Antibody Variants Against a Carrier Domain-Containing Protein

The target is a carrier domain-containing protein, or possibly one domain of it. The site is mostly helical and mixes hydrophobic side chains with charged ones, many of them acidic.

Target sequence: MDARFTELLTPFLKFLGEQEITPDTSLRELGLDSMQAIELLFAIEDAFGVTLPDDDMNDDTFATAGSLWTVVRAALDARYAADEAQVTAA

Starting antibody Fv: VH: QVQLVQSGAEVKKPGASVKVSCKASGYRFTVHAIHWVRQAPGQGLEWMGRILPFDGDTKYAPRLQDRVTMTRDTSTSTVYMELSSLRSEDTAVYYCARNGVTKYGLDYWGQGTTVTVSS VL: DVVMTQSPLSLPVTLGQPASISCKSSQSLLVRLGRNRLNWFQQRPGQSPRRLIYEATNRASGVPDRFSGSGSGTDFTLKISRVEAEDVGVYYCMQIAQYPYTFGQGTRLEIK

This is the structural model for those sequences.
């Protein structure tokens, strides 16, 4: 799980304290409520230059740091694939 | 404390290039987009583009995209903006600004760098 | 490009009186989940811009409560309930809904 992603999560997890963020870390138990999840979504999209699919805006996606990272990584892979296609078409 | 400290004033001739630096401190450099905004004397603000320190991805204002290049150095937490083929209308104060992650928008601004283009 | 239109461009105000600045966008600034991608900035003479309002209505940290933002979609307003001498400067709205990001022309607030 990318360290830049865990750095982004940190200000959204009010109860994190001194804990390390791992793929199994529960986001809701550490203080991510529905309003904070919306703010986190926009922060992710801005920081990583991606748009997360609407189908992935669900409780399963935001359950843990790992489940969220899986969706973010897929969106990053899609962005990189699109960027590569644009260069090739030039 | 969040700070964006820019390089000093520059005087350039038409046709030259200028490279302005913006050193970030007091926050996680890789998770905040950095934007560049300029202001000609007595004029309003013009957005130039932004860079994602995460991977170096850039978006530029279409008017400037042929002349502007933004880069970053994660080891020094520094962003650079280079503007080439300078013209007198490029005389301006150039600002870097950080995009907030919890309160979206340009929340912290550098002190500005004056670039003067004259023959 | 989204055109941001401010009015008035010059705003002389008596100390202690209210001030109101309009910002209109050529396209809606509502993004998904009902968020308005509009910021308001203050630029005091000789200084960098300072953010006052984010997402059209929320005061930034450290901004006095005499500043308020309102509006949605295409029509936005910044209000100062009682103008103080330190409020002299130029006020800008900025849309961050789509690239290229664009500013209004600025409104110069002066004490008369």
């Amino acid at each position: 799980m990318d360290a830049r992603f865990t750095e982004l999560l940190t200000p959204f997890l009010k109860f994190l304290g001194e804990q390390e963020i791992t793929p199994d870390t529960s986001l809701r138990e550490l203080g991510l409520d529905s309003m904070q999840a919306i703010e986190l979504l926009f922060a992710i999209e801005d920081a990583f230059g991606v748009t997360l699919p609407d189908d992935d805006m669900n409780d399963d996606t935001f359950a843990t740091a790992g489940s969220l990272w899986t969706v973010v990584r897929a969106a990053l892979d899609a962005r990189y694939a699109a960027d590569e296609a644009q260069v090739t078409a030039a | 404390q969040v700070q964006l400290v820019q390089s000093g004033a520059e005087v350039k001739k038409p046709g030259a290039s200028v490279k302005v630096s913006c050193k970030a401190s007091g926050y996680r450099f890789t998770v905040h987009a950095i934007h560049w905004v300029r202001q000609a004397p007595g004029q309003g603000l013009e957005w130039m583009g932004r860079i994602l320190p995460f991977d170096g991805d850039t978006k530029y204002a279409p008017r400037l995209q042929d002349r502007v290049t933004m880069t970053r150095d994660t080891s020094t937490s520094t962003v650079y903006m280079e503007l080439s083929s300078l013209r007198s209308e490029d005389t301006a104060v150039y600002y870097c600004a950080r995009n907030g992650v919890t309160k979206y928008g340009l929340d912290y601004w550098g002190q500005g760098t004056t670039v003067t283009v004259s023959s | 490009d989204v055109v941001m239109t401010q009015s008035p461009l010059s705003l002389p105000v008596t100390l202690g009186q209210p001030a109101s600045i309009s910002c209109k966008s050529s396209q809606s600034l509502l993004v998904r989940l009902g968020r308005n991608r509009l910021n308001w900035f203050q630029q005091r003479p000789g200084q960098s811009p300072r953010r006052l309002i984010y997402e059209a209505t929320n005061r930034a940290s450290g901004v006095p409560d005499r500043f308020s933002g309102s509006g949605s979609g295409t029509d936005f307003t910044l209000k100062i309930s009682r103008v103080e001498a330190e409020d002299v400067g130029v006020y800008y709205c900025m849309q961050i809904a789509q690239y290229p990001y664009t500013f209004g022309q600025g409104t110069r607030l002066e004490i008369k």

Numbering runs sequentially along each chain. Binder residues are marked VH or VL, and unmarked residues belong to the target. Every structure and binding outcome here comes from computation, with none measured by experiment. Each design makes one replacement in the current lead, initially the starting Fv.

Problem: What happens to predicted binding if we go with VH F54L?

Solution: It gets weaker, so the lead stands. In CDR-H2, VH Phe54 rests against target Arg4, Phe48 and Leu76, and its backbone hydrogen-bonds to Arg4. The leucine design cannot be placed reliably, but a smaller, nonaromatic side chain may fill this patch less well.

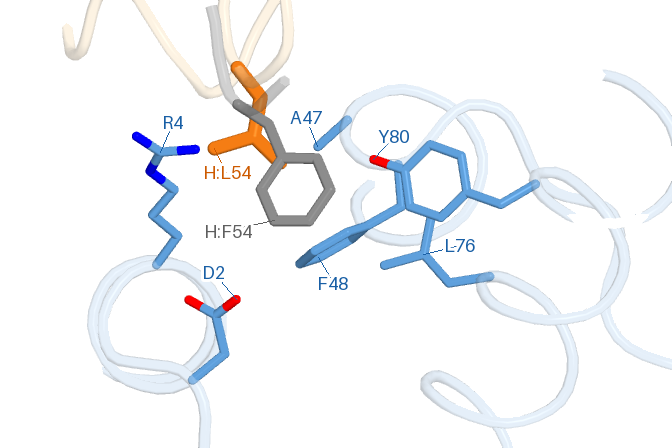
VH F54L near target Arg4, Phe48 and Leu76, with the old side chain gray, the new one orange and target residues blue. Dashes in these pictures mark polar contacts in a single prediction; the description keeps to bonds found in a majority of the models.

Problem: Does the VH D55E design hold on to the target more tightly?

Solution: Seemingly not; its modelled grip loosens greatly, and aspartate stays. VH Asp55 in CDR-H2 forms a salt bridge with Arg79 and a hydrogen bond to Tyr80. Glutamate's contacts are uncertain, but since it keeps the charge, its extra length is the likely difficulty.

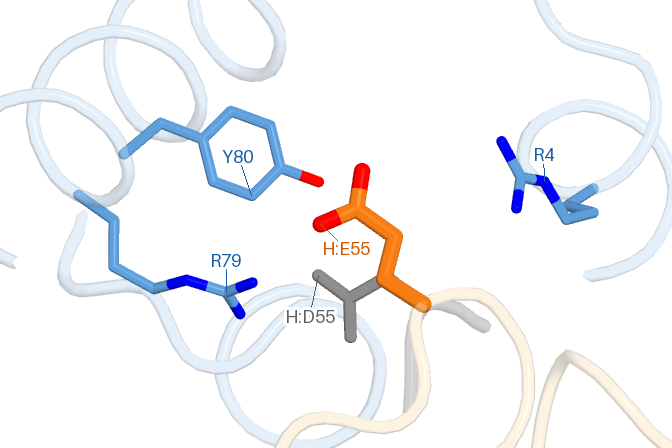
VH D55E laid onto the earlier design's pose, with target Arg4, Arg79 and Tyr80.

Problem: Which better describes the VH N99Y design: a stronger binder than the current lead, or a weaker one?

Solution: A far weaker one, as predicted, so it is dropped. VH Asn99 in CDR-H3 hydrogen-bonds to Asp46. No dependable complex emerges with tyrosine, whose ring may be too bulky for the space.

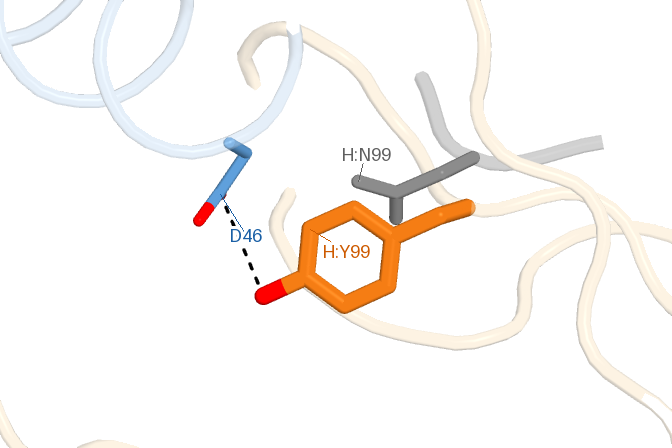
VH N99Y beside target Asp46.

Problem: What is VH L52R likely to do to binding?

Solution: It is expected to diminish it sharply, so leucine remains. VH Leu52 in CDR-H2 only grazes Arg79 and the stretch from Asp46 to Gly49. Arginine's placement is unresolved, though a long, positive side chain could crowd this surface or repel Arg79.

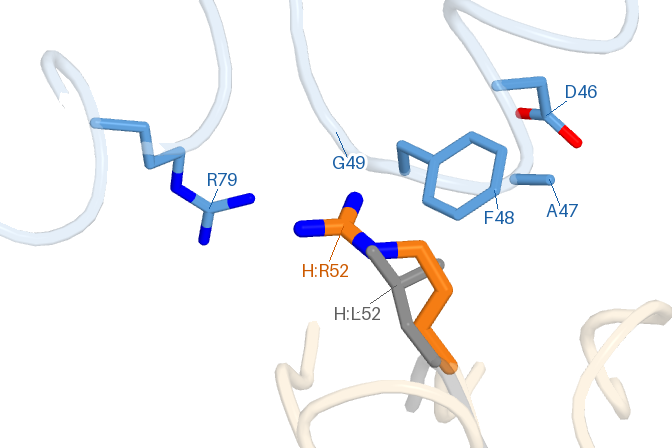
VH L52R with target Asp46, Phe48 and Arg79.

Problem: Does the VH F54E design bind the target more tightly than the current lead?

Solution: No; computed binding is much weaker, and the lead is unchanged. The ring that lies against Arg4, Phe48 and Leu76 is gone, and the new arrangement is uncertain. Glutamate could in principle pair with Arg4, but burying a charge beside the hydrophobic residues probably costs more.

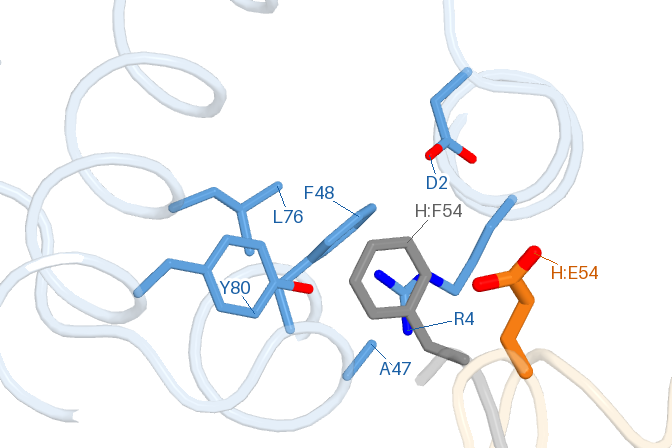
VH F54E among target Arg4, Phe48 and Leu76.

Problem: What happens to predicted binding with VH R28T?

Solution: It improves, and this design becomes the current lead. VH Arg28 in CDR-H1 leans on Glu7, and threonine does the same, so the contacts do not explain the gain. Arginine makes no salt bridge here, and a shorter side chain may simply be easier to hold in place.

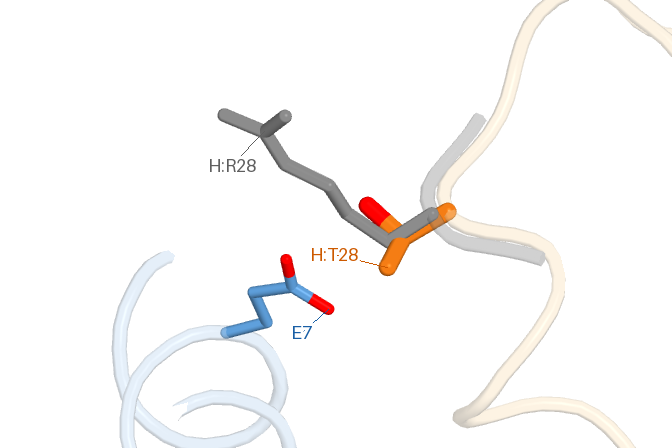
VH R28T next to target Glu7.

Problem: Does the VL R37K design grip the target more firmly?

Solution: Seemingly not; its predicted grip stays similar, and arginine is retained. In the current lead, VL Arg37 of CDR-L1 just brushes Phe42, while lysine makes no lasting contact. The swap preserves the charge and apparently gives up little.

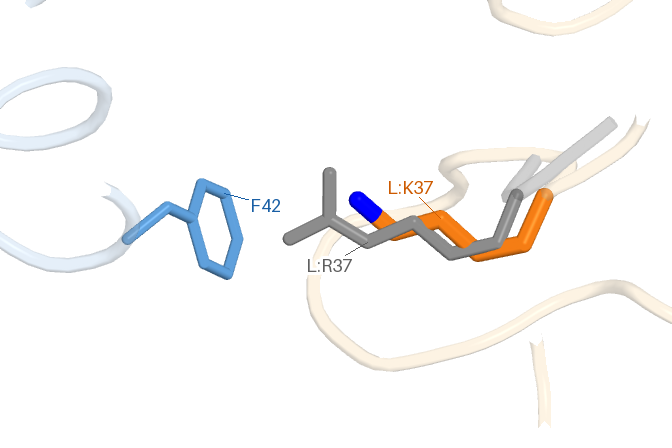
VL R37K near target Phe42.

Problem: Is the VH L52Y design a stronger binder than the current lead, or a weaker one?

Solution: A much weaker one in the prediction, so it is set aside. VH Leu52 now sits against Phe48, whereas tyrosine yields no trustworthy arrangement. Together with the arginine result, this suggests there is little room for a larger, more polar side chain.

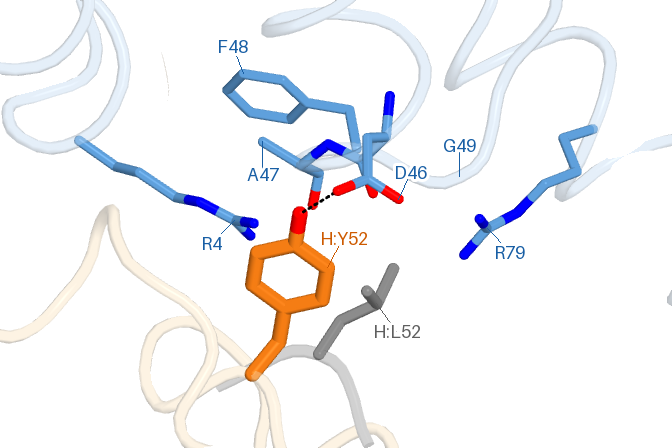
VH L52Y with target Asp46, Phe48 and Arg79.

Problem: What is VL L33F likely to do to binding?

Solution: It is predicted to enhance it, and the replacement joins VH R28T in the lead. VL Leu33 in CDR-L1 contacts Ile38 and Phe42. Phenylalanine keeps these partners and also reaches Leu41, so its broad ring probably covers this hydrophobic helix face more fully.

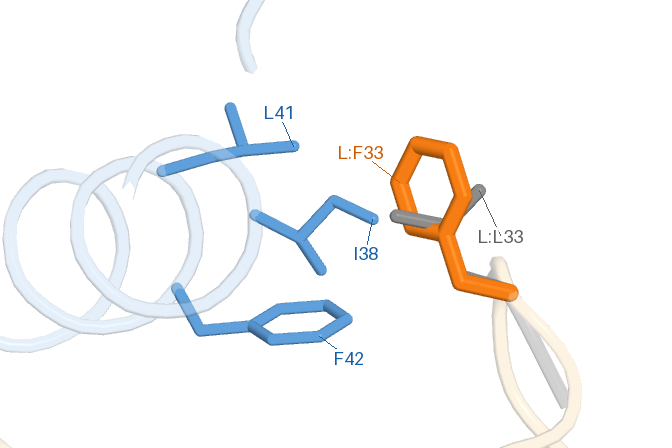
VL L33F beside target Ile38, Leu41 and Phe42.

Problem: Does the VH N99L design bind more tightly than the current lead?

Solution: No, modelled binding is essentially unchanged, and asparagine stays. Leucine trades the hydrogen bond to Asp46 for simple packing, while VL Arg32 loses its hydrogen bond to the backbone of target Leu52. The VH Asn99 bond thus looks dispensable, which points to size as tyrosine's earlier problem.

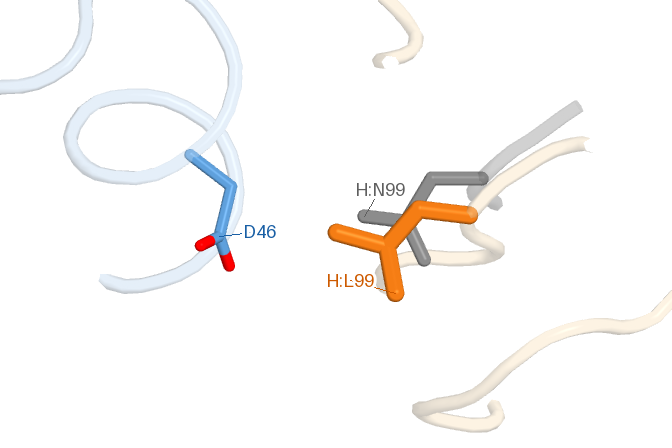
VH N99L next to target Asp46.

Problem: What happens to predicted binding if we go with VH F54Y?

Solution: It gets weaker, so phenylalanine is kept. Tyrosine preserves the backbone bond and the packing with Arg4, Phe48 and Leu76, and even adds a hydrogen bond to Asp2. These contacts leave the loss unexplained; perhaps removing water from the hydroxyl costs more than the new bond repays.

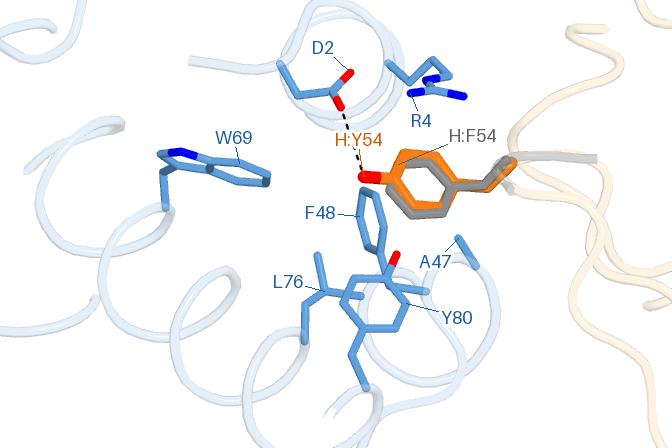
VH F54Y among target Asp2, Arg4, Phe48 and Leu76.

Problem: Does the VH F54R design hold on to the target more tightly?

Solution: Seemingly not; its computed grip loosens drastically, and the lead stands. No reliable structure shows where arginine goes. It presumably sacrifices the aromatic fit against Phe48 and Leu76 while bringing positive charge close to Arg4.

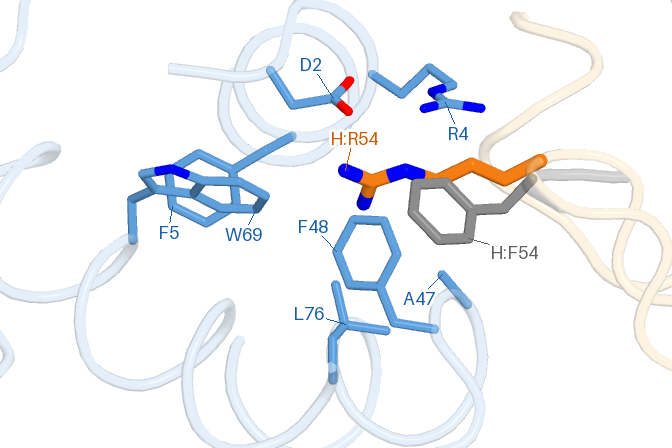
VH F54R laid onto the earlier design's pose, with target Arg4, Phe48 and Leu76.

Problem: Which better describes the VH Y104N design: stronger than the current lead, or weaker?

Solution: A stronger binder by prediction, and it takes over as the lead. VH Tyr104 in CDR-H3 hydrogen-bonds to Asp46 in the starting Fv but by this stage only rests against it. Asparagine forms a hydrogen bond there, VH Val101 gains contact with Phe12, and VL Phe33 loses contact with Phe42. The smaller side chain may let the loop settle more comfortably.

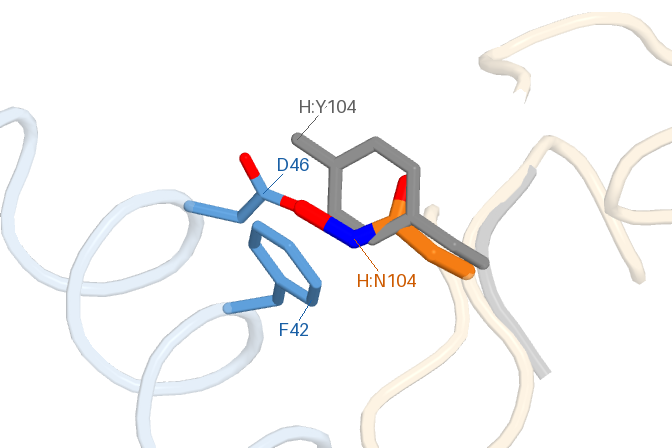
VH Y104N with target Phe42 and Asp46.

Problem: What is VL E55D likely to do to binding?

Solution: Likely nothing, according to the prediction, so it is not carried forward. VL Glu55 in CDR-L2 lies near the similarly negative Glu39, while the shorter aspartate has no consistent target contact. Any repulsion it relieves seems to be minor.

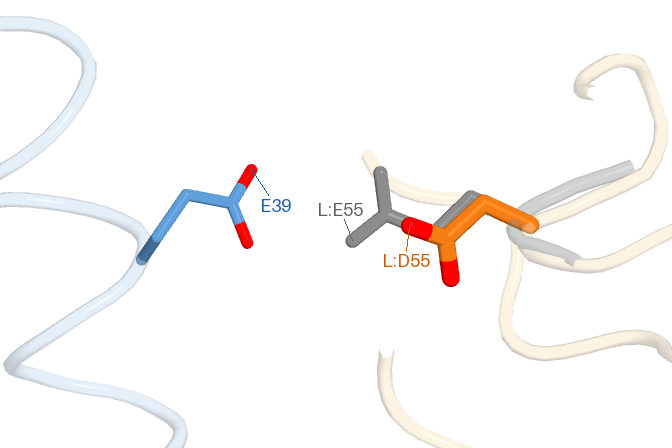
VL E55D near target Glu39.

Problem: Does the VH N104P design bind more tightly than the current lead?

Solution: Yes, it is predicted to bind more tightly and becomes the lead. Proline gives up asparagine's hydrogen bond and scarcely meets Asp46. Meanwhile VH Asn99 regains its bond to Asp46, and VL Phe33 returns to Phe42. Target Glu39 loses both its salt bridge with VL Arg35 and its closeness to VL Glu55. Since asparagine and proline both surpass tyrosine, compactness and loop shape probably matter more here than a direct bond.

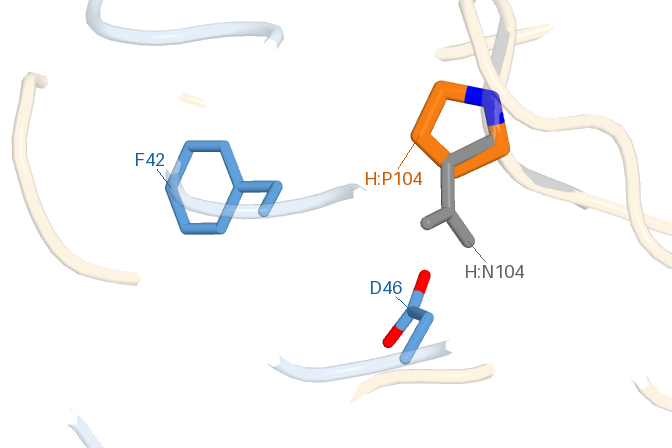
VH N104P with target Phe42 and Asp46.

The best design overall combines VH R28T/Y104P with VL L33F. It is predicted to bind far better than the starting Fv, and its interface is modelled with confidence.

Final sequence: VH: QVQLVQSGAEVKKPGASVKVSCKASGYTFTVHAIHWVRQAPGQGLEWMGRILPFDGDTKYAPRLQDRVTMTRDTSTSTVYMELSSLRSEDTAVYYCARNGVTKPGLDYWGQGTTVTVSS VL: DVVMTQSPLSLPVTLGQPASISCKSSQSLLVRFGRNRLNWFQQRPGQSPRRLIYEATNRASGVPDRFSGSGSGTDFTLKISRVEAEDVGVYYCMQIAQYPYTFGQGTRLEIK

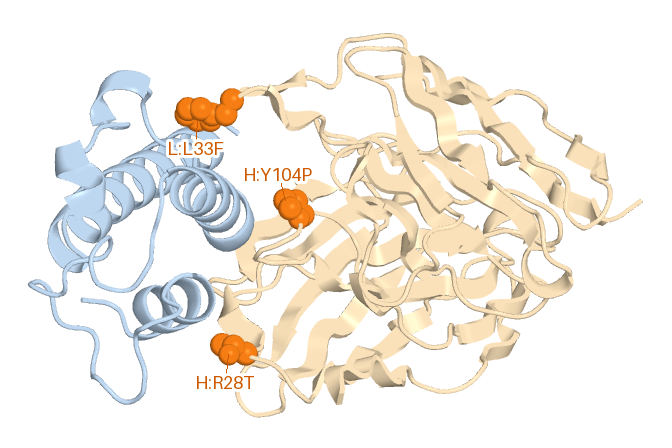
The whole final complex, with the target pale blue, the binder pale orange and the side chains of VH R28T/Y104P and VL L33F as orange spheres.

The predictions favor a closely fitted CDR-H2: phenylalanine at VH 54 against Arg4, Phe48 and Leu76, leucine at VH 52 against Phe48, and the short acid aspartate at VH 55 for Arg79 and Tyr80. In CDR-L1 they favor an aromatic ring at VL 33 across Ile38, Leu41 and Phe42. Nearby, the final model has VL Arg32 forming salt bridges with Glu45 and Asp54, and VL Arg37 with Asp46.

Compact side chains are preferred elsewhere: threonine at VH 28, proline at VH 104, and asparagine or leucine at VH 99. The predictions argue against charge, a hydroxyl or loss of the ring at VH 54, a longer acid at VH 55, arginine or tyrosine at VH 52, and tyrosine at VH 99.